Scientist: The target is Doc, the death on curing toxin from Gammaproteobacteria: MKVVLLPFAKEDLLEIKYYLSKESPQATKIVGQKIKKSLSLLSENPYIGTIKEDGDILEWHIPGIPYTLPYRIINNQIQVLRVFHEAQNKPSKWELNQN

The starting design is a 92-residue minibinder: MIDIEKFKELKENLKILVEMQEKGIEPGEYAVSFKEVIEFLINQAKIIEKKKPSKKDRLKLKHFIKHANYLKSYEALLTKVERILEIAKKVQ

In silico complex, binder last:
Amino acid sequence: MKVVLLPFAKEDLLEIKYYLSKESPQATKIVGQKIKKSLSLLSENPYIGTIKEDGDILEWHIPGIPYTLPYRIINNQIQVLRVFHEAQNKPSKWELNQN
Amino acid sequence: MIDIEKFKELKENLKILVEMQEKGIEPGEYAVSFKEVIEFLINQAKIIEKKKPSKKDRLKLKHFIKHANYLKSYEALLTKVERILEIAKKVQ
């Protein structure tokens, strides 16, 4: 199933890359590889995530790093809403309209 | 009955399978039938639902039952074994 990063998720990735490149080139590579592996896993197993109480949003905790991928499945597409750092305050609802 | 020991056995076997797959090693004696594991998990999820888990946990179990046959990898099976076992322990 096709995976699409929505605009806020794309911005999150750029911010993560910028932050980690200042801390460690090795950490940037490791985190990037684990995010890429998780996106591939979602593509092969769209329903692997944990369903949230709204019944439409799923969350995938990326193994080995403190990031979560909130996503939804719509029109036979996986839409990744954010790349969320687990140390931040999680919003009560993920924003679906990112335009 | 909820079969905690079989959950633990599947968890450990699937961890080994995930590691073997990452290393390009054939599963050998650790091989499992996806169909049999999924059938066990569905049956156990239905039993666990009858034990009156929390509303959040019931939603997770119902969602799993609806989509269980879409699982295609050892890592996805392992994830669901772990999540359902966590719920099982809460209602034991």
């Amino acid at each position: 199933m096709k995976v699409v990063l929505l605009p806020f998720a794309k911005e999150d990735l750029l911010e993560i890359k910028y932050y980690l490149s200042k801390e460690s080139p090795q950490a940037t590579k490791i985190v990037g590889q684990k995010i890429k592996k998780s996106l591939s896993l979602l593509s092969e197993n769209p329903y692997i995530g944990t369903i949230k109480e709204d019944g439409d949003i799923l969350e995938w905790h990326i193994p080995g790093i403190p990031y979560t991928l909130p996503y939804r499945i719509i029109n036979n597409q996986i839409q990744v809403l954010r790349v969320f750092h687990e140390a931040q305050n999680k919003p009560s609802k993920w924003e679906l309209n990112q335009n | 009955m909820i079969d905690i020991e079989k959950f633990k056995e599947l968890k450990e076997n699937l961890k080994i399978l995930v590691e073997m797959q990452e290393k390009g090693i054939e599963p050998g004696e650790y091989a499992v039938s996806f169909k049999e594991v999924i059938e066990f998990l569905i049956n156990q999820a239905k039993i666990i639902e009858k034990k009156k888990p929390s509303k959040k946990d019931r939603l997770k179990l119902k969602h799993f039952i609806k989509h269980a046959n879409y699982l295609k990898s050892y890592e996805a099976l392992l994830t669901k074994v772990e999540r359902i076992l966590e719920i099982a322990k809460k209602v034991q």

Where do they meet?

Colleague: Mainly along the target's loop from Asn45 to Glu53, flanked by its helical Lys37, Leu41 and Glu44 and strand residues Leu58 and Trp60. The binder uses its third and fourth helices and their connecting loop, plus Glu22 on its first helix. All structures and effects here come from comparing computed models, with nothing measured.

Scientist: What do the binder substitutions Gln21 to Lys and Thr79 to Val do?

Colleague: Predicted affinity rises, and this candidate becomes the reference, the design to beat. Position 21, on the first helix, makes no steady contact either way. On the fourth, valine keeps threonine's packing against the target's Ile48 and Trp60. Replacing a hydroxyl with a methyl plausibly suits those nonpolar neighbours, though neither substitution is isolated.

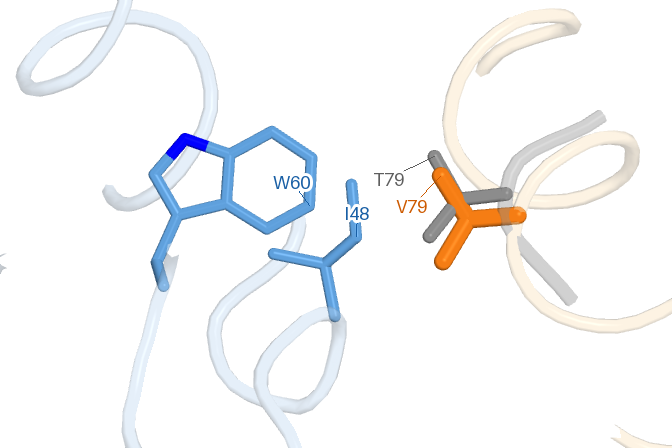
Thr79 to Val beside target Ile48 and Trp60, with the old side chain gray, the new orange and target residues blue. Each close-up shows one of several predicted models, with close polar atoms joined by dashes; a bond that most other predictions lack is treated as absent in the text.

Scientist: And Lys60 to Ser with Tyr70 to Ala, on the third helix?

Colleague: They are predicted to be harmless, and the reference stays. The lysine rests on the target's Thr50 and the tyrosine on its Tyr47, while their small replacements only graze the surface. Those contacts seem dispensable, unless the effects offset each other.

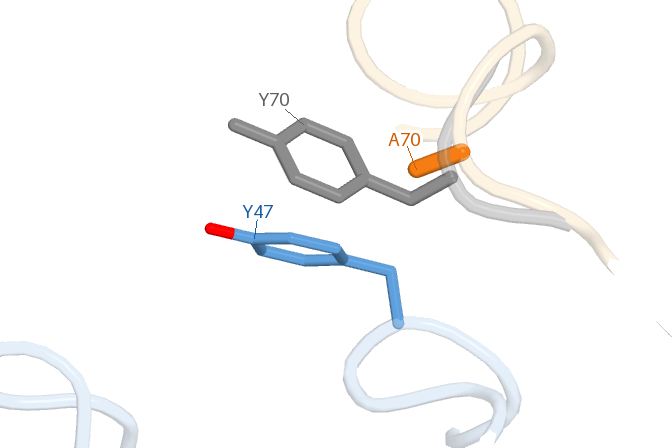
Tyr70 to Ala beside target Tyr47.

Scientist: What about Glu75 to Leu, on the fourth helix?

Colleague: Predicted affinity falls sharply, and the binder has no reliable placement. The glutamate only brushes the target's Leu41, so contacts don't explain this. Perhaps the position needs a polar or acidic group.

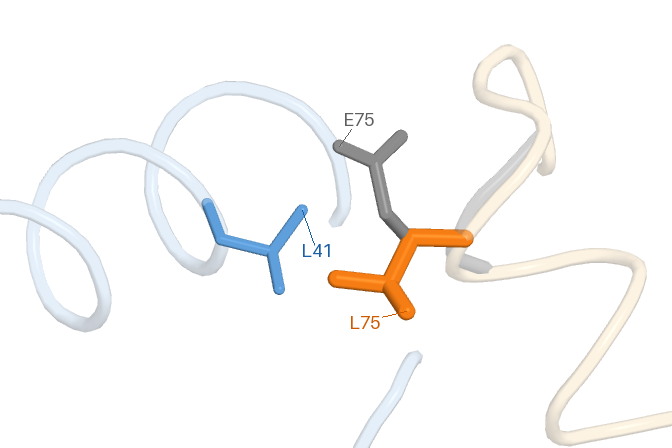
Glu75 to Leu, overlaid on the earlier pose, beside target Leu41.

Scientist: Suppose we take both His63 and His67 to Phe?

Colleague: That ranks far lower, with no trustworthy pose. Both third-helix histidines lie against the target's Tyr47, and His63 also meets its Ile51. Phenylalanine keeps a ring but cannot hydrogen-bond, which might matter at either position.

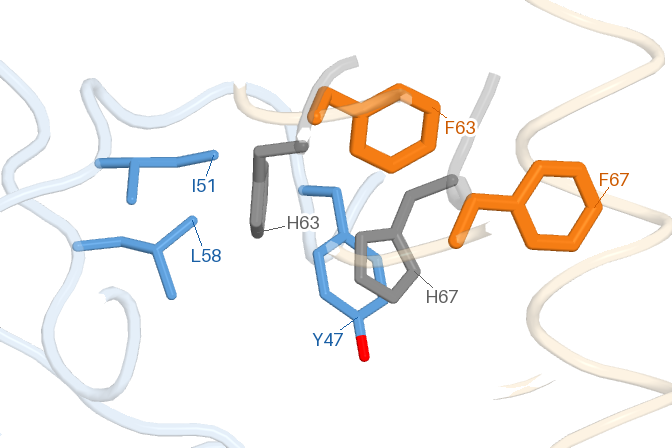
His63 and His67 to Phe, with target Tyr47, Ile51 and Leu58.

Scientist: How does His67 to Ile with Lys72 to Ser fare?

Colleague: It scores far below the reference, and the binding arrangement becomes uncertain. His67 loses the ring that meets the target's Tyr47. Lys72, in the binder's loop, loses the long chain that lies along the target's Glu44; its backbone also bonds to Asn45 in the reference. Either substitution could be responsible.

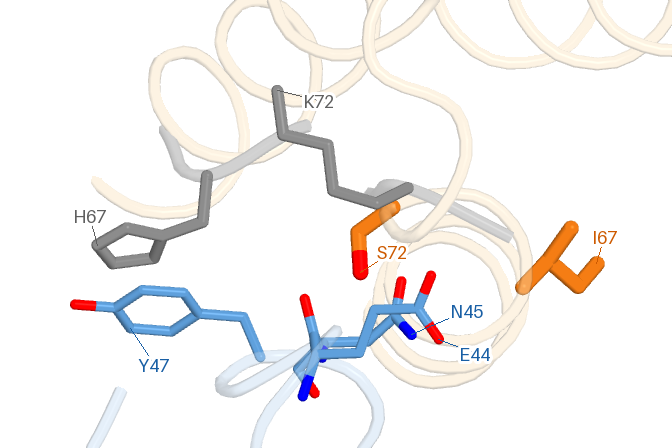
His67 to Ile and Lys72 to Ser, overlaid on the earlier pose, with target Glu44, Asn45 and Tyr47.

Scientist: And Ser73 to Asn, in that same loop?

Colleague: It is predicted to weaken binding. Serine makes both a backbone and a side-chain hydrogen bond to the target's Asn45, whereas asparagine bonds to neighbouring Glu44 instead. A short hydroxyl side chain probably fits this spacing better.

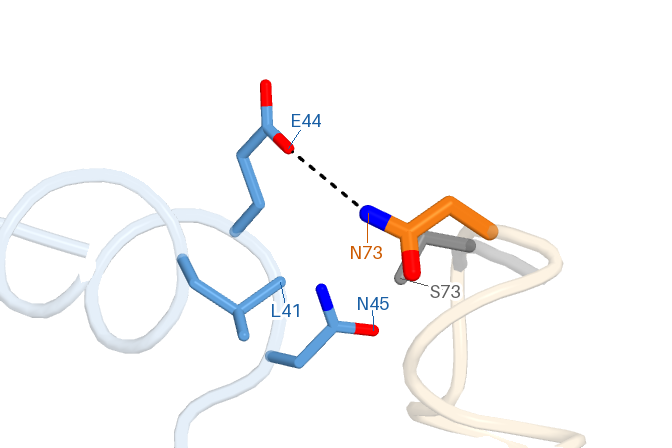
Ser73 to Asn, with target Leu41, Glu44 and Asn45.

Scientist: What happens with Lys60 to Gln?

Colleague: Predicted affinity rises substantially, giving a new reference. Where lysine leans on the target's Thr50, glutamine hydrogen-bonds to the backbone of its Ile51. A neutral amide suits exposed backbone, and that bond likely outweighs the lost packing of binder Lys56 against target Glu53.

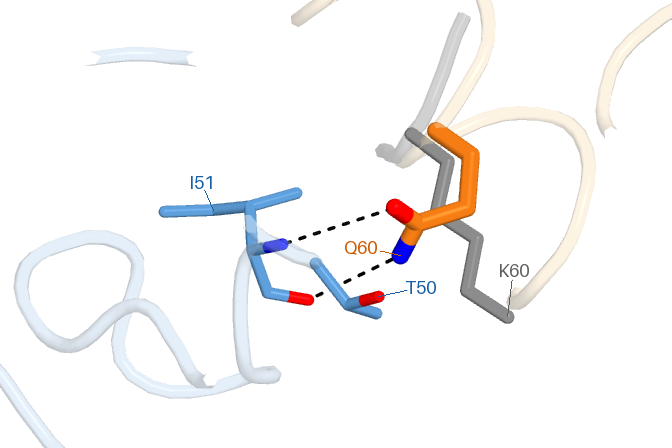
Lys60 to Gln beside target Thr50 and Ile51.

Scientist: How about Asn69 to Asp with Lys80 to Ile?

Colleague: The pair is predicted to be helpful and is carried forward. Position 69, on the third helix, has no steady contact before or after. On the fourth, isoleucine gives up lysine's hydrogen bonds to the target backbone at Tyr47, Ile48 and Gly49, but still packs against Ile48. Meanwhile, binder His63 gains a bond to Tyr47's backbone and contact with target Leu58, and binder Gln60 settles against Thr50. The surfaces may fit more closely, but the credit can't be divided.

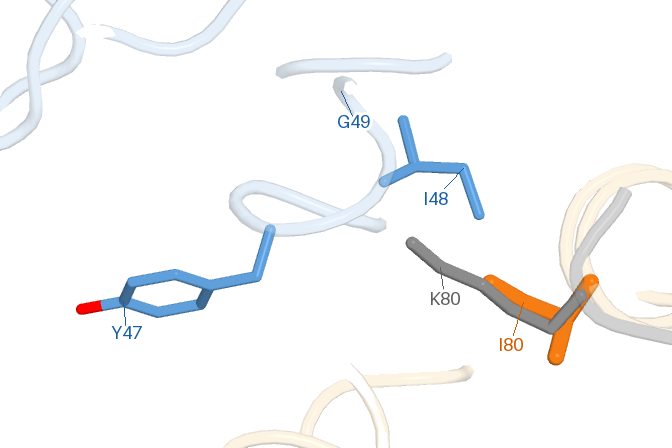
Lys80 to Ile, with target Tyr47, Ile48 and Gly49.

Scientist: And Leu59 to Ile with His63 to Phe?

Colleague: This candidate ranks level, so the reference stands. On the third helix, isoleucine only skims the target's Ile51 and Glu53, which leucine packs against. Phenylalanine loses histidine's bonds to the target backbone at Tyr47 and Gly49 but keeps its contacts with Tyr47, Ile51 and Leu58. Binder Arg83 picks up a bond to Gly49's backbone, possibly compensating.

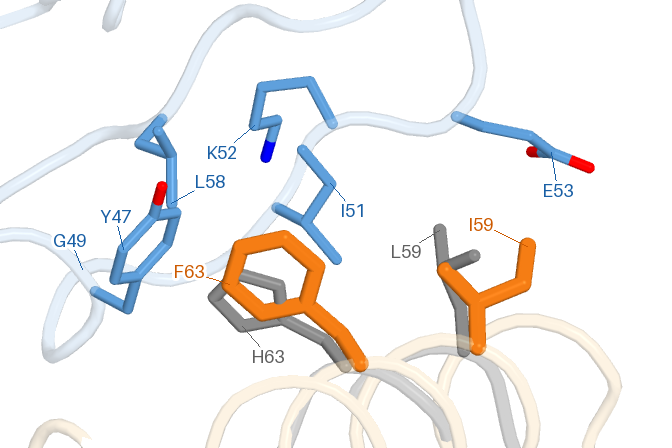
Leu59 to Ile and His63 to Phe, with target Tyr47, Gly49, Ile51, Lys52, Glu53 and Leu58.

Scientist: What does His63 to Phe do alone?

Colleague: Predicted affinity is essentially unchanged. Again the ring keeps its packing, and binder Arg83 bonds to target Gly49. That casts suspicion on position 67 in the earlier double-phenylalanine candidate, although the reference has changed since then.

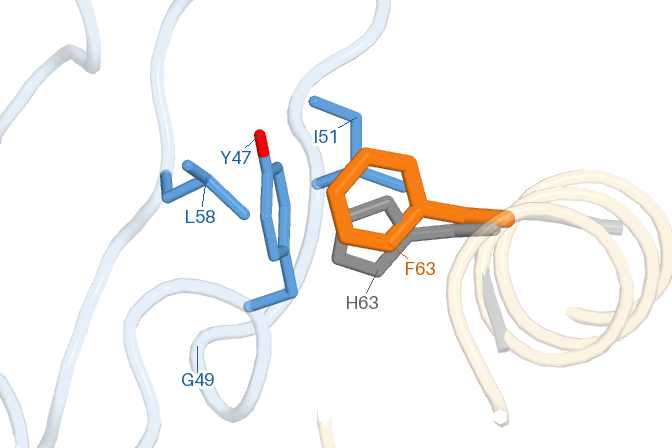
His63 to Phe, with target Tyr47, Gly49, Ile51 and Leu58.

Scientist: And His63 to Ser?

Colleague: That is predicted to be harmless too, and histidine stays. Serine reaches only the target's Ile51, while binder Tyr70 gains contact with target Pro46. Despite its many contacts, position 63 apparently needs neither its ring nor its hydrogen bonds.

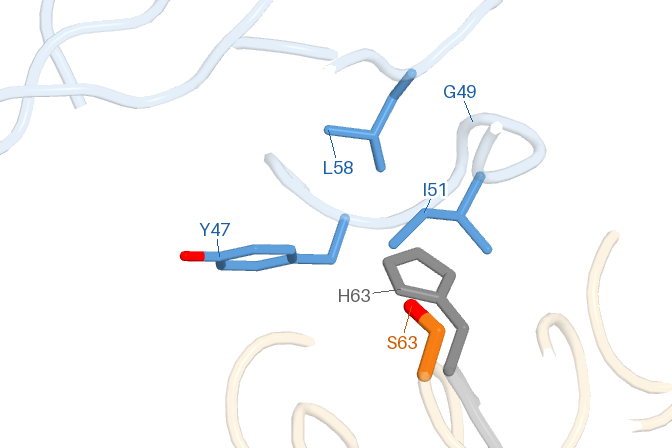
His63 to Ser, with target Tyr47, Gly49, Ile51 and Leu58.

Scientist: What about Leu71 to Trp, in the binder's loop?

Colleague: It is predicted to weaken binding greatly. Leucine just grazes the target's Asn45 and Ile48, whereas tryptophan presses on Tyr47 and Ile48. But binder Lys72 leaves target Glu44, Ser73 loses its backbone bond to Asn45, and Arg83 comes off Thr50. The bulky ring seems to displace useful contacts.

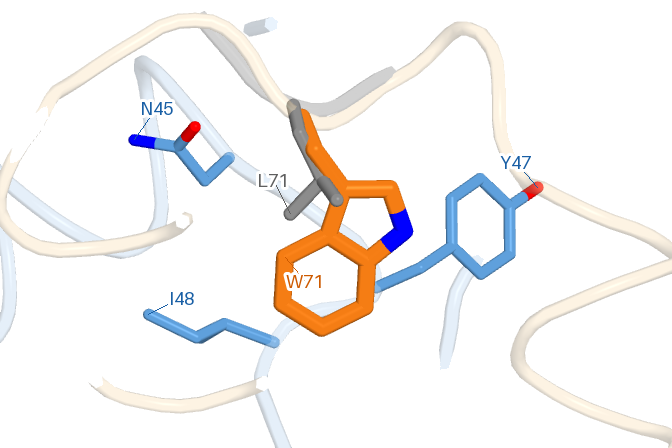
Leu71 to Trp, with target Asn45, Tyr47 and Ile48.

Scientist: And Gln60 to Ile with Leu71 to Ala?

Colleague: The candidate scores below the reference. Isoleucine still meets the target's Thr50 but cannot make glutamine's bond to the Ile51 backbone. Alanine loses leucine's faint contact with target Ile48, and binder Arg83 slips off Thr50. The missing hydrogen bond is a plausible cause, though it isn't isolated.

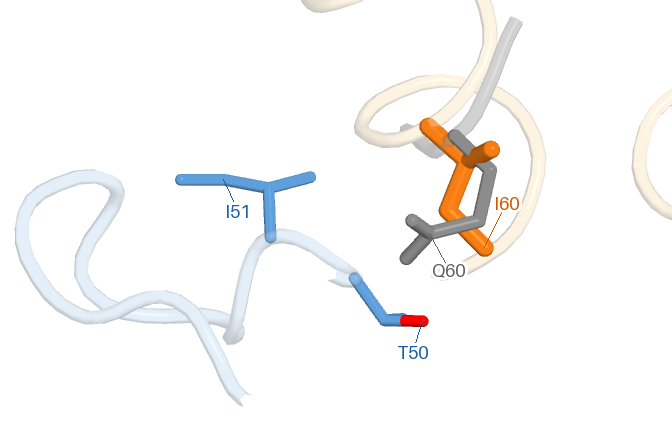
Gln60 to Ile beside target Thr50 and Ile51.

Scientist: What comes of Glu22 to Trp with Ala76 to Arg?

Colleague: Predicted affinity falls steeply, with no dependable pose. Tryptophan cannot form Glu22's salt bridge to the target's Lys37. Ala76, on the fourth helix, nestles against target Asn45 and Ile48, where arginine may not fit. Either could do the damage.

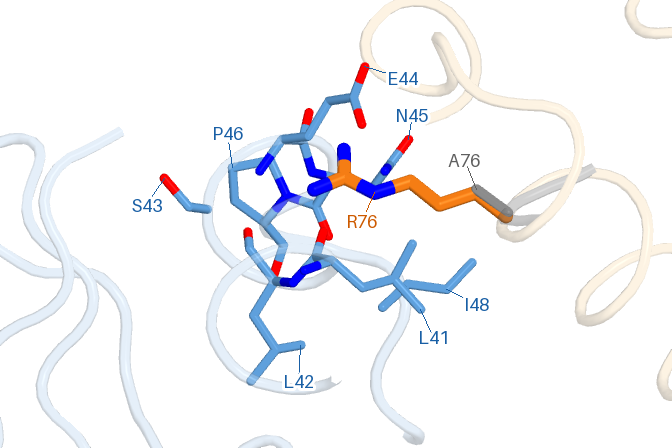
Ala76 to Arg, overlaid on the earlier pose, with target residues Leu41 through Pro46 and Ile48.

Scientist: And Gln60 to Arg with Glu75 to Leu?

Colleague: Together they rank much lower. Arginine lies on the target's Thr50 and Ile51, but loses the backbone bond and brings positive charge near its Lys52. Leucine meets target Leu41 as glutamate does, yet its earlier predicted harm means arginine can't take all the blame. Binder Ser73 also loses its backbone bond to Asn45, and Arg83 its packing on Thr50.

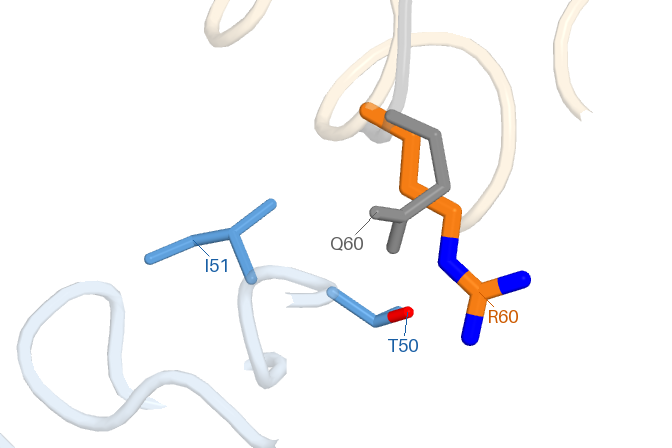
Gln60 to Arg beside target Thr50 and Ile51.

Scientist: How does Ser73 to Thr compare?

Colleague: It scores about even, so serine stays. Threonine keeps both bonds to the target's Asn45 and gains a contact with Glu44, while binder Lys72 loses one there. Alongside the asparagine result, this suggests the short hydroxyl is what counts.

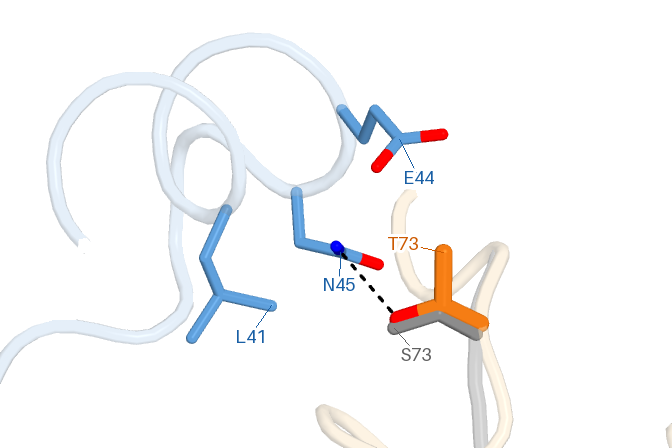
Ser73 to Thr, with target Leu41, Glu44 and Asn45.

Scientist: What about Lys55 to Thr with Arg83 to Trp?

Colleague: They are predicted to be very harmful. Lys55, on the third helix, hardly reaches the target's Glu53. Arg83, on the fourth, bonds to the target backbone at Ile48 and rests on Thr50. Neither replacement makes steady contact. Arginine's loss looks likelier to matter, though the two change together.

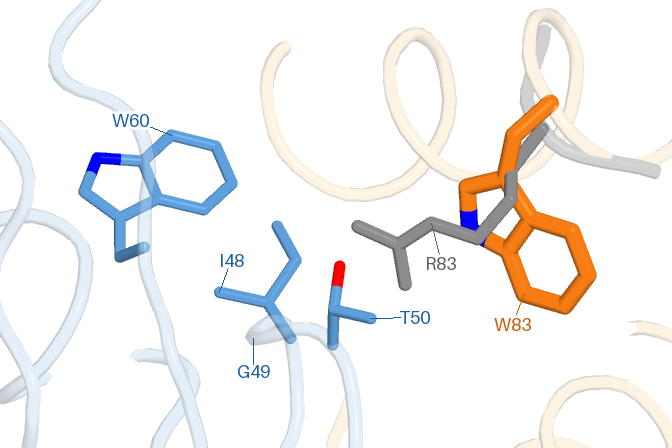
Arg83 to Trp, with target Ile48, Gly49, Thr50 and Trp60.

Scientist: And Lys72 to Arg with Glu75 to Asp?

Colleague: Predicted affinity holds steady, as does the reference. Arginine preserves the packing on the target's Glu44 and the backbone bond to Asn45. The shorter aspartate only brushes target Leu41 and Lys37. Both keep their charge, so acidity may matter more than packing at position 75.

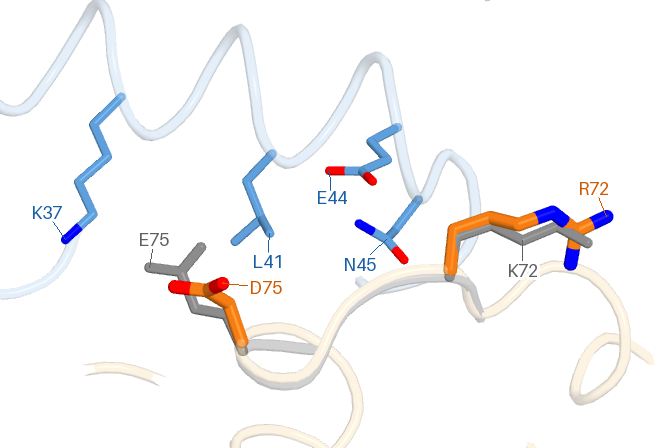
Lys72 to Arg and Glu75 to Asp, with target Lys37, Leu41, Glu44 and Asn45.

Scientist: Which design comes out best overall?

Colleague: The one carrying Gln21 to Lys, Lys60 to Gln, Asn69 to Asp, Thr79 to Val and Lys80 to Ile. It ranks far above the start, with a confidently predicted interface.

Its sequence is: MIDIEKFKELKENLKILVEMKEKGIEPGEYAVSFKEVIEFLINQAKIIEKKKPSKKDRLQLKHFIKHADYLKSYEALLVIVERILEIAKKVQ

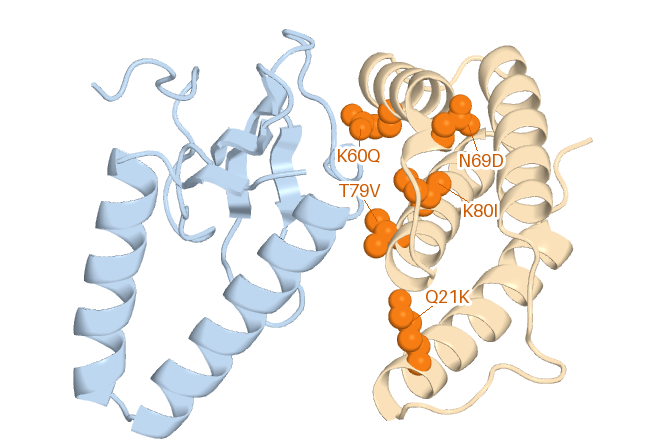
The whole final complex, target pale blue and binder pale orange, with side chains that differ from the start as orange spheres.

Scientist: So what does this target want from a binder?

Colleague: The predictions favor well-placed hydrogen bonds to its loop: glutamine at binder position 60 for the target's Ile51 backbone, and serine or threonine at 73 for its Asn45. They also favor an acid at 75, near target Leu41.

From paired substitutions, and so less certainly, they favor nonpolar Val79 and Ile80 over target Ile48, with Val79 also reaching Trp60. On similar evidence, keep the binder's Glu22 opposite target Lys37, His67 against Tyr47, a long basic residue at 72 along Glu44, a small one at 76, and Arg83 by the Ile48 backbone.

Binder position 63 is forgiving, and 59 and 70 appear to be. The predictions argue against tryptophan at 71, asparagine at 73, leucine at 75, and probably positive charge at 60, near the target's Lys52.